Mutating a Nanobody Against an Lcl C-terminal Domain-Containing Protein

The target is an Lcl C-terminal domain-containing protein from Gammaproteobacteria.

Target sequence: MKAGAGHAGFDFTKLDASGDDLPASATSWNCVRDNVTGLVWEVKTDDGGLHDKDNLYTWYSTDSSNNAGDAGTENGGANTQAFVDSVNAAGWCGANDWRLPSRRELRSIANLSRNNPAIDADYFPNTRNSYYWSSSPHAVFSNQAWGIDFGAGGDFGDYKSADYSVRLVRGGL

Starting nanobody, numbered sequentially along the chain: QVQLQESGGGLVQAGGSLRLSCAASGSISDIKFVTWYRQAPGKQREWVATMYRNGSTVYASSVEGRFTLSRDNAKNTVYLQMNSLKPEDTAVYYCNLFRGSTNYWGQGTQVTVSS

The two are predicted to dock like this:
Amino acid sequence: MKAGAGHAGFDFTKLDASGDDLPASATSWNCVRDNVTGLVWEVKTDDGGLHDKDNLYTWYSTDSSNNAGDAGTENGGANTQAFVDSVNAAGWCGANDWRLPSRRELRSIANLSRNNPAIDADYFPNTRNSYYWSSSPHAVFSNQAWGIDFGAGGDFGDYKSADYSVRLVRGGL
Amino acid sequence: QVQLQESGGGLVQAGGSLRLSCAASGSISDIKFVTWYRQAPGKQREWVATMYRNGSTVYASSVEGRFTLSRDNAKNTVYLQMNSLKPEDTAVYYCNLFRGSTNYWGQGTQVTVSS
């Protein structure tokens, strides 16, 4: 039995800007809890703000335990670390422990029974039919990192200097 | 190519106020982010605040409640109003404009807060 709703075996609950549960019929929401994994996901917007789907980021992390020896590309404030810091500073959905998802976590919301994009758009509106960064640096090519292509739902690796979409996650570890 | 010029820095006593300006040589109505950073001697550059295209703002915890971003599109200028200044706010302040896919940086303006 599902605690929320979703397609293809997914079970999601919509959350408001304070992190409180909303009914499945809600027409506006800010985050989604995956009731199977316990993860809470950022919902993208199309409003020109912090969570806008068209804000693209280069891969950047000063955490030497997690960057394979290469911090990546800072690109002013348009980088993954700055975005994480900004979402946490905003206290988004009542929390301040947001992070880049791992490859595995990001793949967990991919819906391969769909395309354009490969995700449940009833819960994840404004998902670009394109590439999303993960937290995973490339182990061999230190100037690269991994992500997920929500056009086809597959993994990709690319230079940290490329700018791609980002969807943040919290919880689950 | 957009050029940026910061101004409004100076010497002020603790508890005082300054307003920094970041004037652009072209329109700022379509920028995605405006970000202020600061760098004190011997320290790493620190994020201060960001304004997004729709006017919404986010501030670092060290300045929230004391600093306010605003903009004047007619003058192609972004402002950082700094109130209740502390000696710890002493730094060179830089604005960064992210427009399209390109970053534009100013040369910085010095802020010095005496105790």
């Amino acid at each position: 039995m599902k605690a929320g709703a979703g397609h293809a075996g997914f079970d999601f609950t919509k959350l408001d800007a304070s992190g409180d549960d909303l009914p499945a019929s809600a027409t506006s929401w800010n985050c989604v809890r995956d009731n199977v994994t316990g993860l809470v996901w950022e919902v993208k917007t199309d409003d020109g703000g912090l969570h806008d789907k068209d804000n693209l980021y280069t891969w950047y992390s000063t955490d030497s335990s997690n960057n394979a020896g290469d911090a990546g590309t800072e690109n002013g404030g348009a980088n993954t670390q700055a975005f994480v810091d900004s979402v946490n500073a905003a206290g988004w959905c009542g929390a301040n422990d947001w992070r880049l998802p791992s490859r595995r976590e990001l793949r967990s919301i991919a819906n391969l029974s769909r395309n354009n994009p490969a995700i449940d758009a009833d819960y994840f509106p404004n998902t670009r039919n394109s590439y999303y960064w993960s937290s995973s640096p490339h182990a061999v090519f230190s100037n690269q990192a991994w992500g997920i292509d929500f056009g086809a739902g597959g993994d990709f690796g690319d230079y940290k200097s490329a700018d791609y979409s980002v969807r943040l996650v919290r919880g689950g570890l | 190519q957009v050029q940026l010029q910061e101004s409004g820095g100076g010497l002020v006593q603790a508890g005082g106020s300054l307003r920094l300006s970041c004037a652009a040589s072209g329109s700022i109505s379509d920028i995605k982010f405006v970000t202020w950073y600061r760098q004190a001697p011997g320290k790493q550059r620190e994020w201060v605040a960001t304004m997004y295209r729709n006017g919404s703002t986010v501030y670092a915890s060290s300045v929230e409640g004391r600093f306010t971003l605003s903009r004047d599109n007619a003058k192609n200028t972004v402002y950082l109003q700094m109130n209740s200044l502390k000696p710890e706010d002493t730094a060179v302040y830089y604005c960064n404009l992210f427009r399209g896919s390109t970053n534009y940086w100013g040369q910085g303006t010095q802020v010095t807060v005496s105790s």

Nothing here is measured in a laboratory: the structures are computed, and every effect is judged from a prediction of the interface.

The first trial is Asn54Ala, in the binder's CDR2. Asn54 hydrogen bonds to the backbone of target Asp47, rests against Asp47 and Gly48, and bonds backbone to backbone with Gly48. What happens when its side chain shrinks to a methyl group?

Result: Predicted affinity is much lower, and no reliable complex emerges. Alanine keeps the backbone but has no amide to offer Asp47, so that side-chain bond probably helps anchor CDR2. The starting design remains the parent sequence, the one on which the next mutation is made.

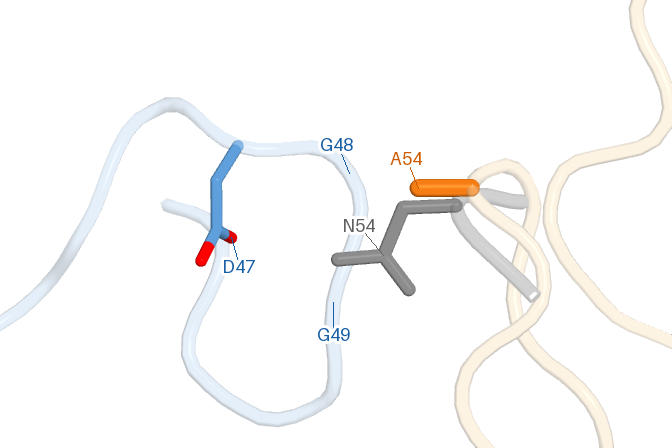
Asn54Ala beside target Asp47, Gly48 and Gly49, with the old side chain in gray, the new one in orange and target residues in blue. The close-ups each come from a single predicted structure, whose polar contacts are dashed; the description keeps to bonds found in a majority of the models.

Also in CDR2, the binder's Tyr52 lays its ring against target Gly49 and Leu50. Can Tyr52Ile cover that loop with a branched aliphatic side chain?

Result: The mutation is strongly disfavored by the calculation, which cannot place the binder with confidence. Glycine leaves the target backbone exposed, and a flat ring probably covers it better than the shorter isoleucine does. Tyr52 stays.

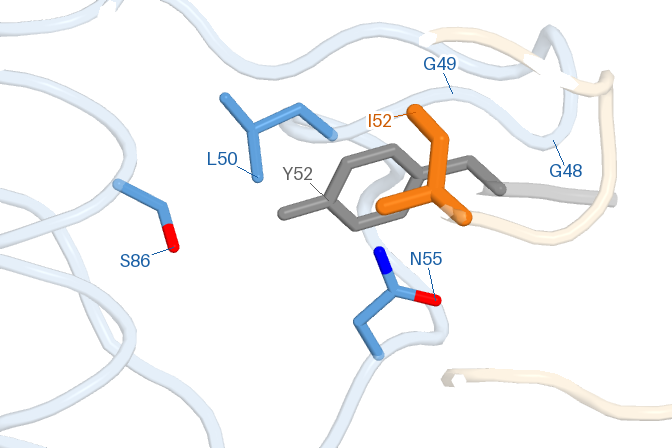
Tyr52Ile with target Gly48, Gly49, Leu50, Asn55 and Ser86.

The binder's Val58, at the end of CDR2, sits against Ser86 and Ala89 in a target helix. How does the design fare with Val58Ala, which removes two methyl groups?

Result: This is a far poorer predicted binder, with no dependable docked structure. The helix presents small side chains here, so the binder likely has to supply the bulk that closes the gap. Valine is kept.

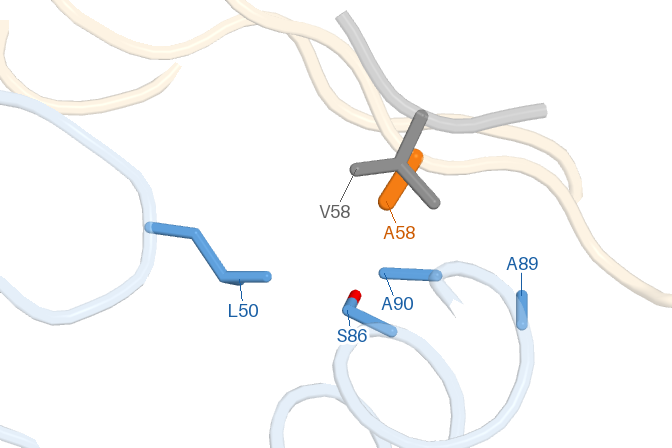
Val58Ala near target Leu50, Ser86, Ala89 and Ala90.

The next trial is Phe33Gln + Asn54Asp. Phe33, in the binder's CDR1, nestles against target Asn55, Tyr57 and Ala78, while Asn54 holds the target loop at Asp47 and Gly48. What follows from making one polar and the other charged?

Result: The pair is computed to be highly unfavorable, and the binding arrangement is uncertain. Glutamine gives up an aromatic surface, and aspartate would bring a negative charge toward target Asp47. Either could contribute, and this trial cannot separate them. Neither is carried forward.

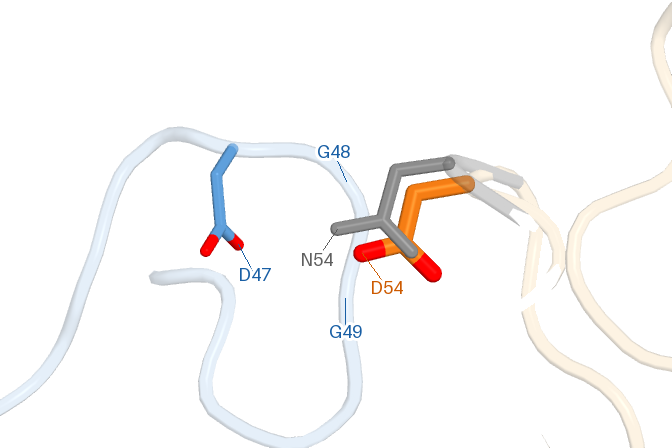
The Asn54Asp mutation of this pair, with target Asp47, Gly48 and Gly49.

Leucine branches one carbon farther from the backbone than isoleucine. How does Tyr52Leu do in place of the binder's ring on target Gly49 and Leu50?

Result: It is predicted to bind worse than the parent sequence. Leu52 still touches Gly49 and Leu50. Elsewhere, binder Trp47 gains contact with target Asp85 and Ser86, and binder Asn96 with target Gly76, but Asn54 no longer rests against Asp47. Touching the same residues may not amount to covering them as well as a ring does, and the mutation is dropped.

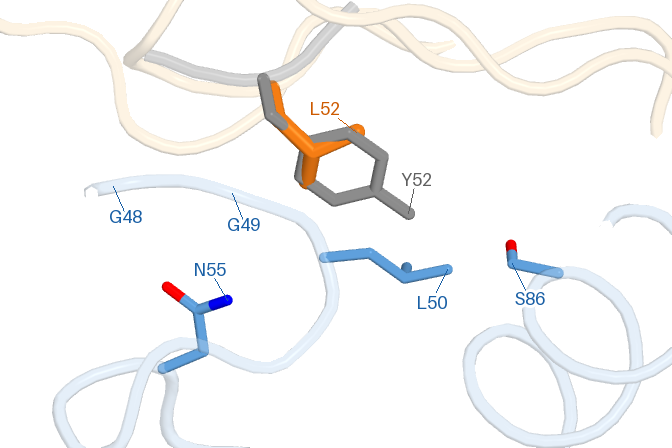
Tyr52Leu among target Gly48, Gly49, Leu50, Asn55 and Ser86.

Asn54Thr + Val58Ile keeps one binder position polar and the other hydrophobic. With Asn54 bonded to the target's Asp47 backbone and Val58 against its Ser86 and Ala89, what do these conservative changes do?

Result: Predicted affinity is far lower, and no trustworthy complex is found. Threonine's hydroxyl may not reach where the amide did, or isoleucine may crowd the helix. The loss belongs to the pair, and the parent sequence is unchanged.

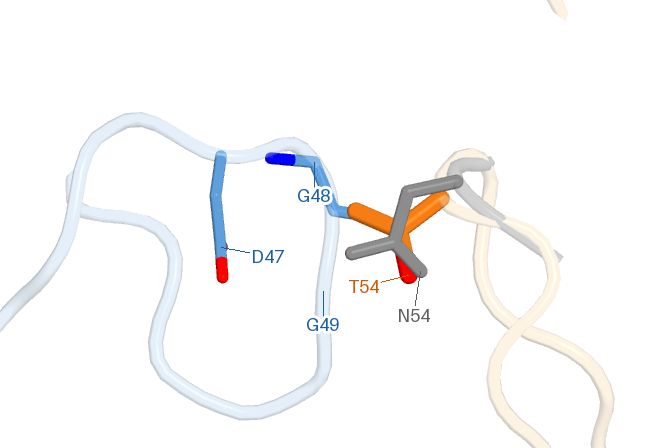
Asn54Thr, laid onto the parent sequence's pose, with target Asp47, Gly48 and Gly49.

In the binder's CDR3, Ser101 makes no consistent contact with the target. What does Ser101Arg do by putting a long, positively charged side chain there?

Result: The variant is a better predicted binder. Arg101 forms a salt bridge with target Asp163, so the gain probably comes from reaching a carboxylate that serine could not. This design becomes the parent sequence.

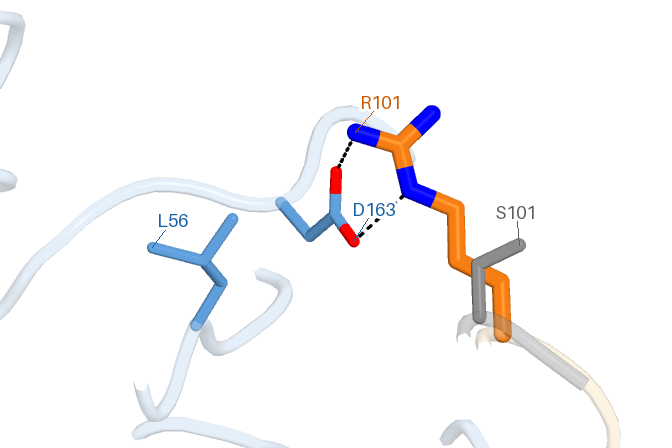
Ser101Arg with target Leu56 and Asp163.

Two positions along CDR3, the binder's Asn103 hydrogen bonds to both the backbone and the side chain of target Asn75. Can the hydroxyl introduced by Asn103Ser do the same job?

Result: The calculation disfavors it. Ser103 only grazes target Asn75 and Gly76. Binder Phe33 gains contact with target Gly77, and binder Tyr37 touches Gly76 and bonds to its backbone, but these do not compensate. Serine is probably too short to reproduce the amide's bonds, so Asn103 stays.

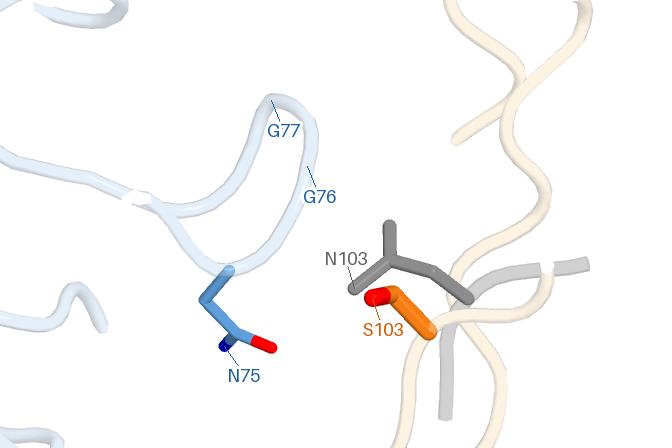
Asn103Ser beside target Asn75, Gly76 and Gly77.

Asn54Asp now comes alone, on the parent sequence carrying Arg101. Aspartate has nearly the shape of the asparagine that bonds to the target's Asp47 backbone and lies against Gly48. How does the change from amide to carboxylate play out?

Result: Predicted affinity is lower. The binder's Asp54 keeps its backbone bond and contact with Gly48, but loses the bond to Asp47 and sits close to that residue's like charge. New contacts of binder Phe33 with target Gly77 and binder Asn103 with target Asn75 do not make up for it. Together with the alanine trial, this suggests that the position needs a neutral hydrogen bond donor. Asparagine is retained.

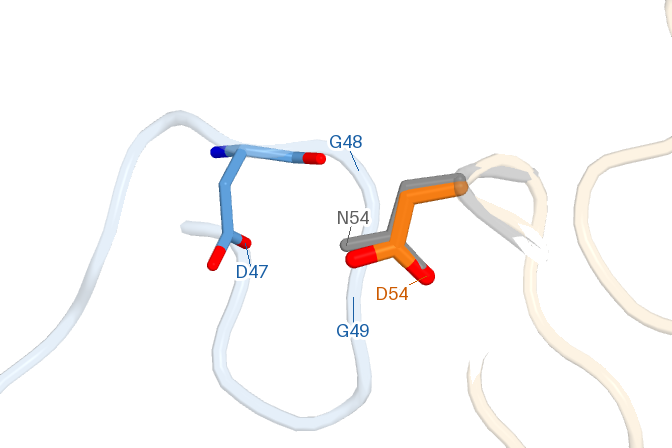
Asn54Asp facing target Asp47, Gly48 and Gly49.

The binder's Arg101 pairs with target Asp163. Does it matter if Arg101Lys presents the positive charge on an amino group?

Result: Predicted affinity is essentially unchanged. Lys101 also forms a salt bridge with Asp163, which suggests that reach and charge count for more than the exact shape of the tip. The parent sequence keeps arginine.

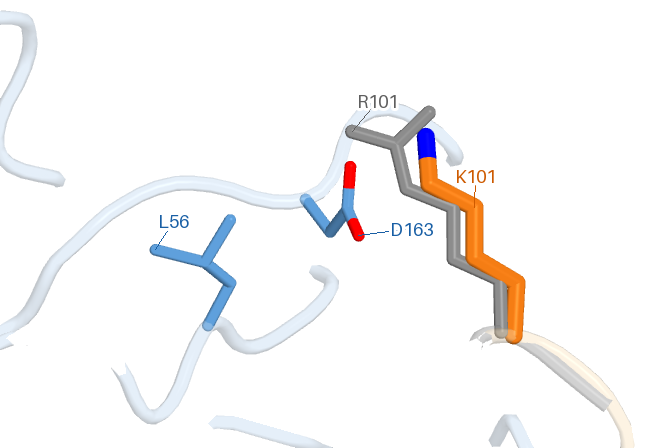
Arg101Lys with target Leu56 and Asp163.

Back in CDR2, the binder's Arg53 has a salt bridge with target Asp52 and a backbone-to-backbone hydrogen bond with target Gly48. What is the effect of Arg53Leu, which removes the charge?

Result: The mutation is computed to be favorable. Leu53 keeps the backbone bond to Gly48, while the salt bridge disappears. The contacts alone do not explain the gain. An exposed salt bridge can be worth little once the costs of shedding water and ordering a flexible side chain are paid, which may apply here. Leu53 joins Arg101 in the parent sequence.

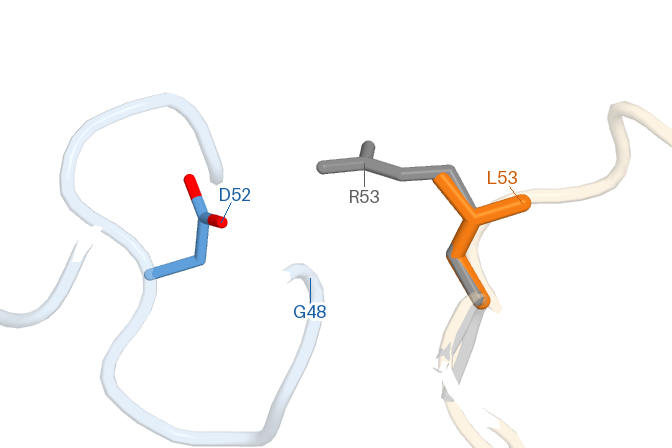
Arg53Leu near target Gly48 and Asp52.

In CDR1, the binder's Lys32 hydrogen bonds to the backbone of the target's Asp54. What happens when Lys32Ser substitutes a small polar residue?

Result: The variant is predicted to bind much worse. Ser32 has no lasting contact with the target, although neighboring Phe33 picks up target Gly77. Lysine's length probably lets it deliver a donor to a backbone oxygen beyond serine's range. Lys32 remains.

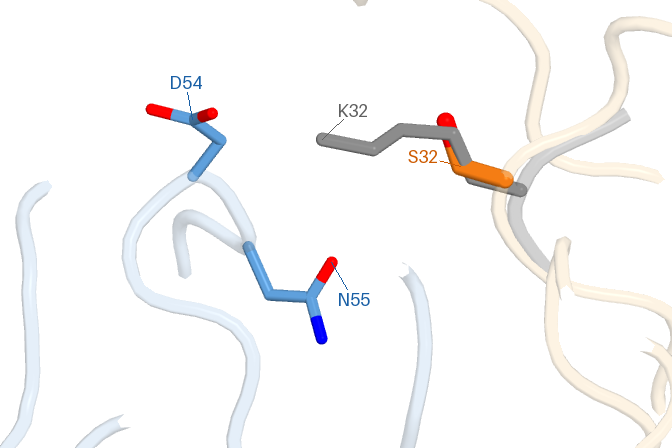
Lys32Ser with target Asp54 and Asn55.

Tyr52Leu returns, this time on the parent sequence with Leu53 and Arg101. The binder's tyrosine still lies on target Gly49 and Leu50. Does the different background change the answer?

Result: The mutation is again disfavored by the calculation, now heavily, and no convincing complex is obtained. Without one, the reason for the larger penalty is unclear, but all the aliphatic replacements tried here point to a preference for a ring. The mutation is discarded.

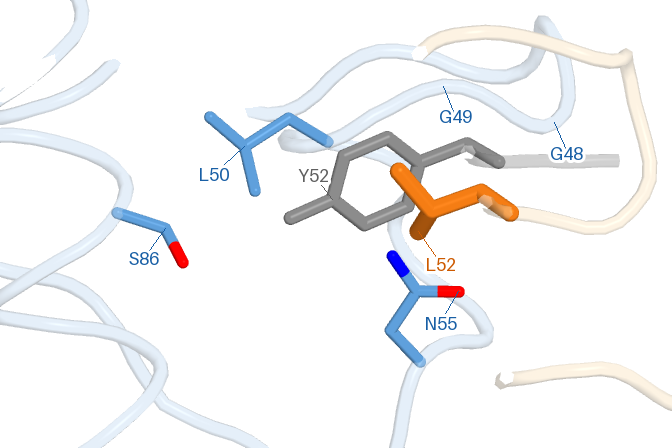
Tyr52Leu alongside target Gly48, Gly49, Leu50, Asn55 and Ser86.

Arg101Asn + Asn103His alters two CDR3 positions in the binder. Arg101 lies against target Asp163 and forms a salt bridge with it, and Asn103 hydrogen bonds to target Asn75. Can other polar side chains take over?

Result: The double mutant is a much poorer predicted binder, and its placement on the target is unresolved. Asparagine at 101 lacks the charge and reach shared by arginine and lysine, while histidine at 103 holds its donor and acceptor in a bulkier ring. Their separate effects are unknown, and both are left behind.

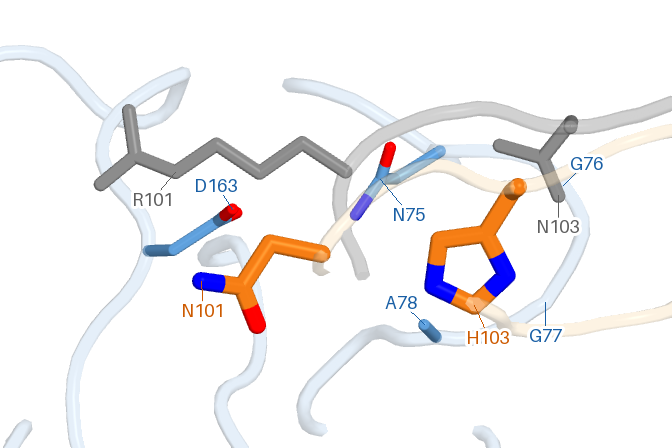
Arg101Asn + Asn103His with target Asn75, Gly76, Gly77, Ala78 and Asp163.

Asn103Met replaces the binder's amide, bonded to the backbone and side chain of target Asn75, with a longer, flexible, nonpolar group. Can packing stand in for hydrogen bonding?

Result: Predicted affinity is sharply lower. Met103 settles against target Gly76 without bonding to Asn75, and binder Phe33 loses contact with target Tyr57. With both serine and methionine falling short, the site appears to want an amide's combination of length and polarity. Asn103 is kept.

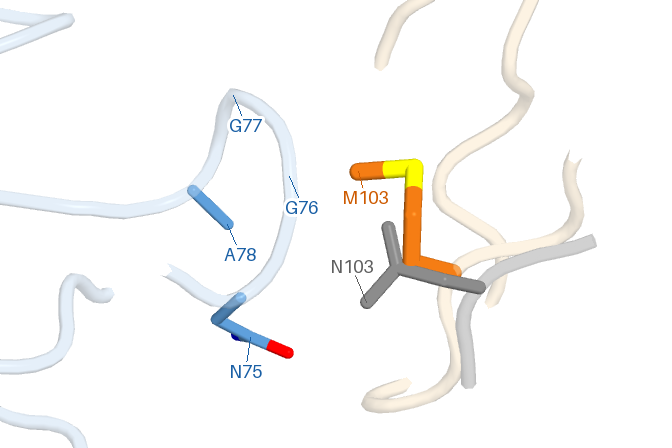
Asn103Met against target Asn75, Gly76, Gly77 and Ala78.

Tyr52Trp + Phe98Val enlarges one binder side chain and shrinks another. Tyr52 covers target Gly49 and Leu50, and Phe98, in CDR3, leans on target Ala78. What does this redistribution of bulk do?

Result: The pair is favored by the calculation and enters the parent sequence. Trp52 keeps Gly49 and Leu50 and extends to target Ser86, while Val98 still touches Ala78. Binder Asn96 now meets target Gly76 and bonds to the Gly77 backbone, and the backbone of binder Gly100 bonds to target Asn75. In exchange, the binder loses the Tyr37 bond to Gly77, the Val58 contact with Ser86 and the Asn103 bond to the Asn75 backbone. The larger ring may cover more surface, and the smaller valine may let CDR3 settle closer, but neither mutation is tested alone.

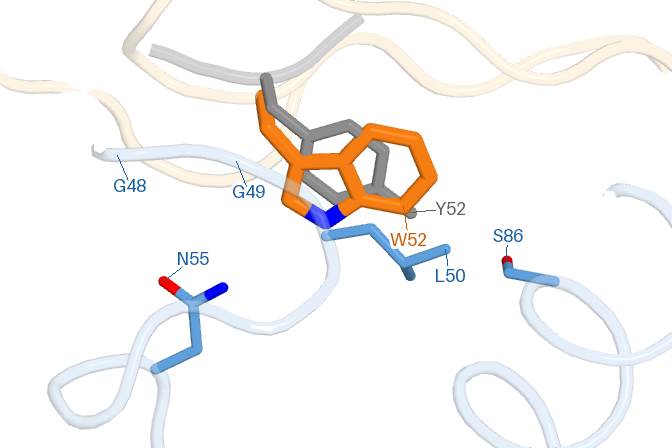
The Tyr52Trp mutation of this pair, with target Gly48, Gly49, Leu50, Asn55 and Ser86.

The best design overall carries Tyr52Trp + Arg53Leu + Phe98Val + Ser101Arg. It is predicted to bind far better than the starting nanobody, and its interface is modelled with confidence.

Final sequence: QVQLQESGGGLVQAGGSLRLSCAASGSISDIKFVTWYRQAPGKQREWVATMWLNGSTVYASSVEGRFTLSRDNAKNTVYLQMNSLKPEDTAVYYCNLVRGRTNYWGQGTQVTVSS

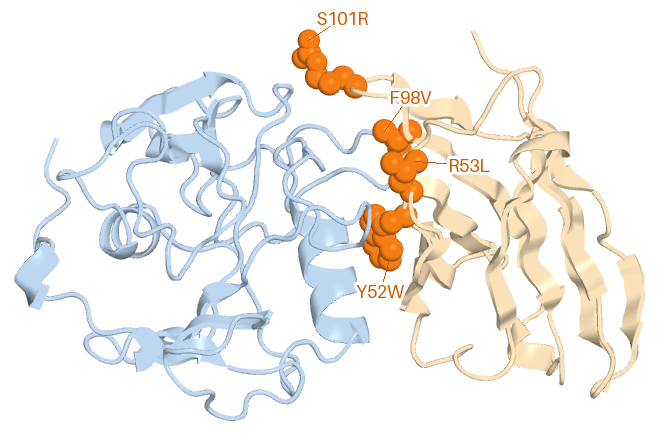
The whole final complex, with the target in pale blue, the binder in pale orange and the side chains that differ from the start as orange spheres.

What does this target want from a binder? It offers mostly loops with exposed backbone, and the predictions favor well-placed donors and broad rings against them. On the target loop from Asp47 to Leu50, that means asparagine at binder position 54 and an aromatic residue at 52, with tryptophan favored in combination with Val98. Position 53 bonds through its backbone and does better in the calculation as leucine than as arginine.

Elsewhere, the predictions favor binder Lys32 reaching the backbone of target Asp54, Val58 against the helix at Ala89, and Asn103 bonded to target Asn75. Position 101 suits a long, positive side chain near target Asp163, although in the final model Arg101 bonds to the Ser161 backbone and lies against Ala162 and Asp163 without the earlier salt bridge. Binder Phe33 on target Asn55, Tyr57 and Ala78, Arg45 paired with target Glu74, and Trp47 on target Ala89 also persist, though none is tested alone.

The calculations argue against leucine or isoleucine at binder position 52, a negative charge at 54, a nonpolar side chain at 103, and shortening the side chains at 32, 54, 58 or 103.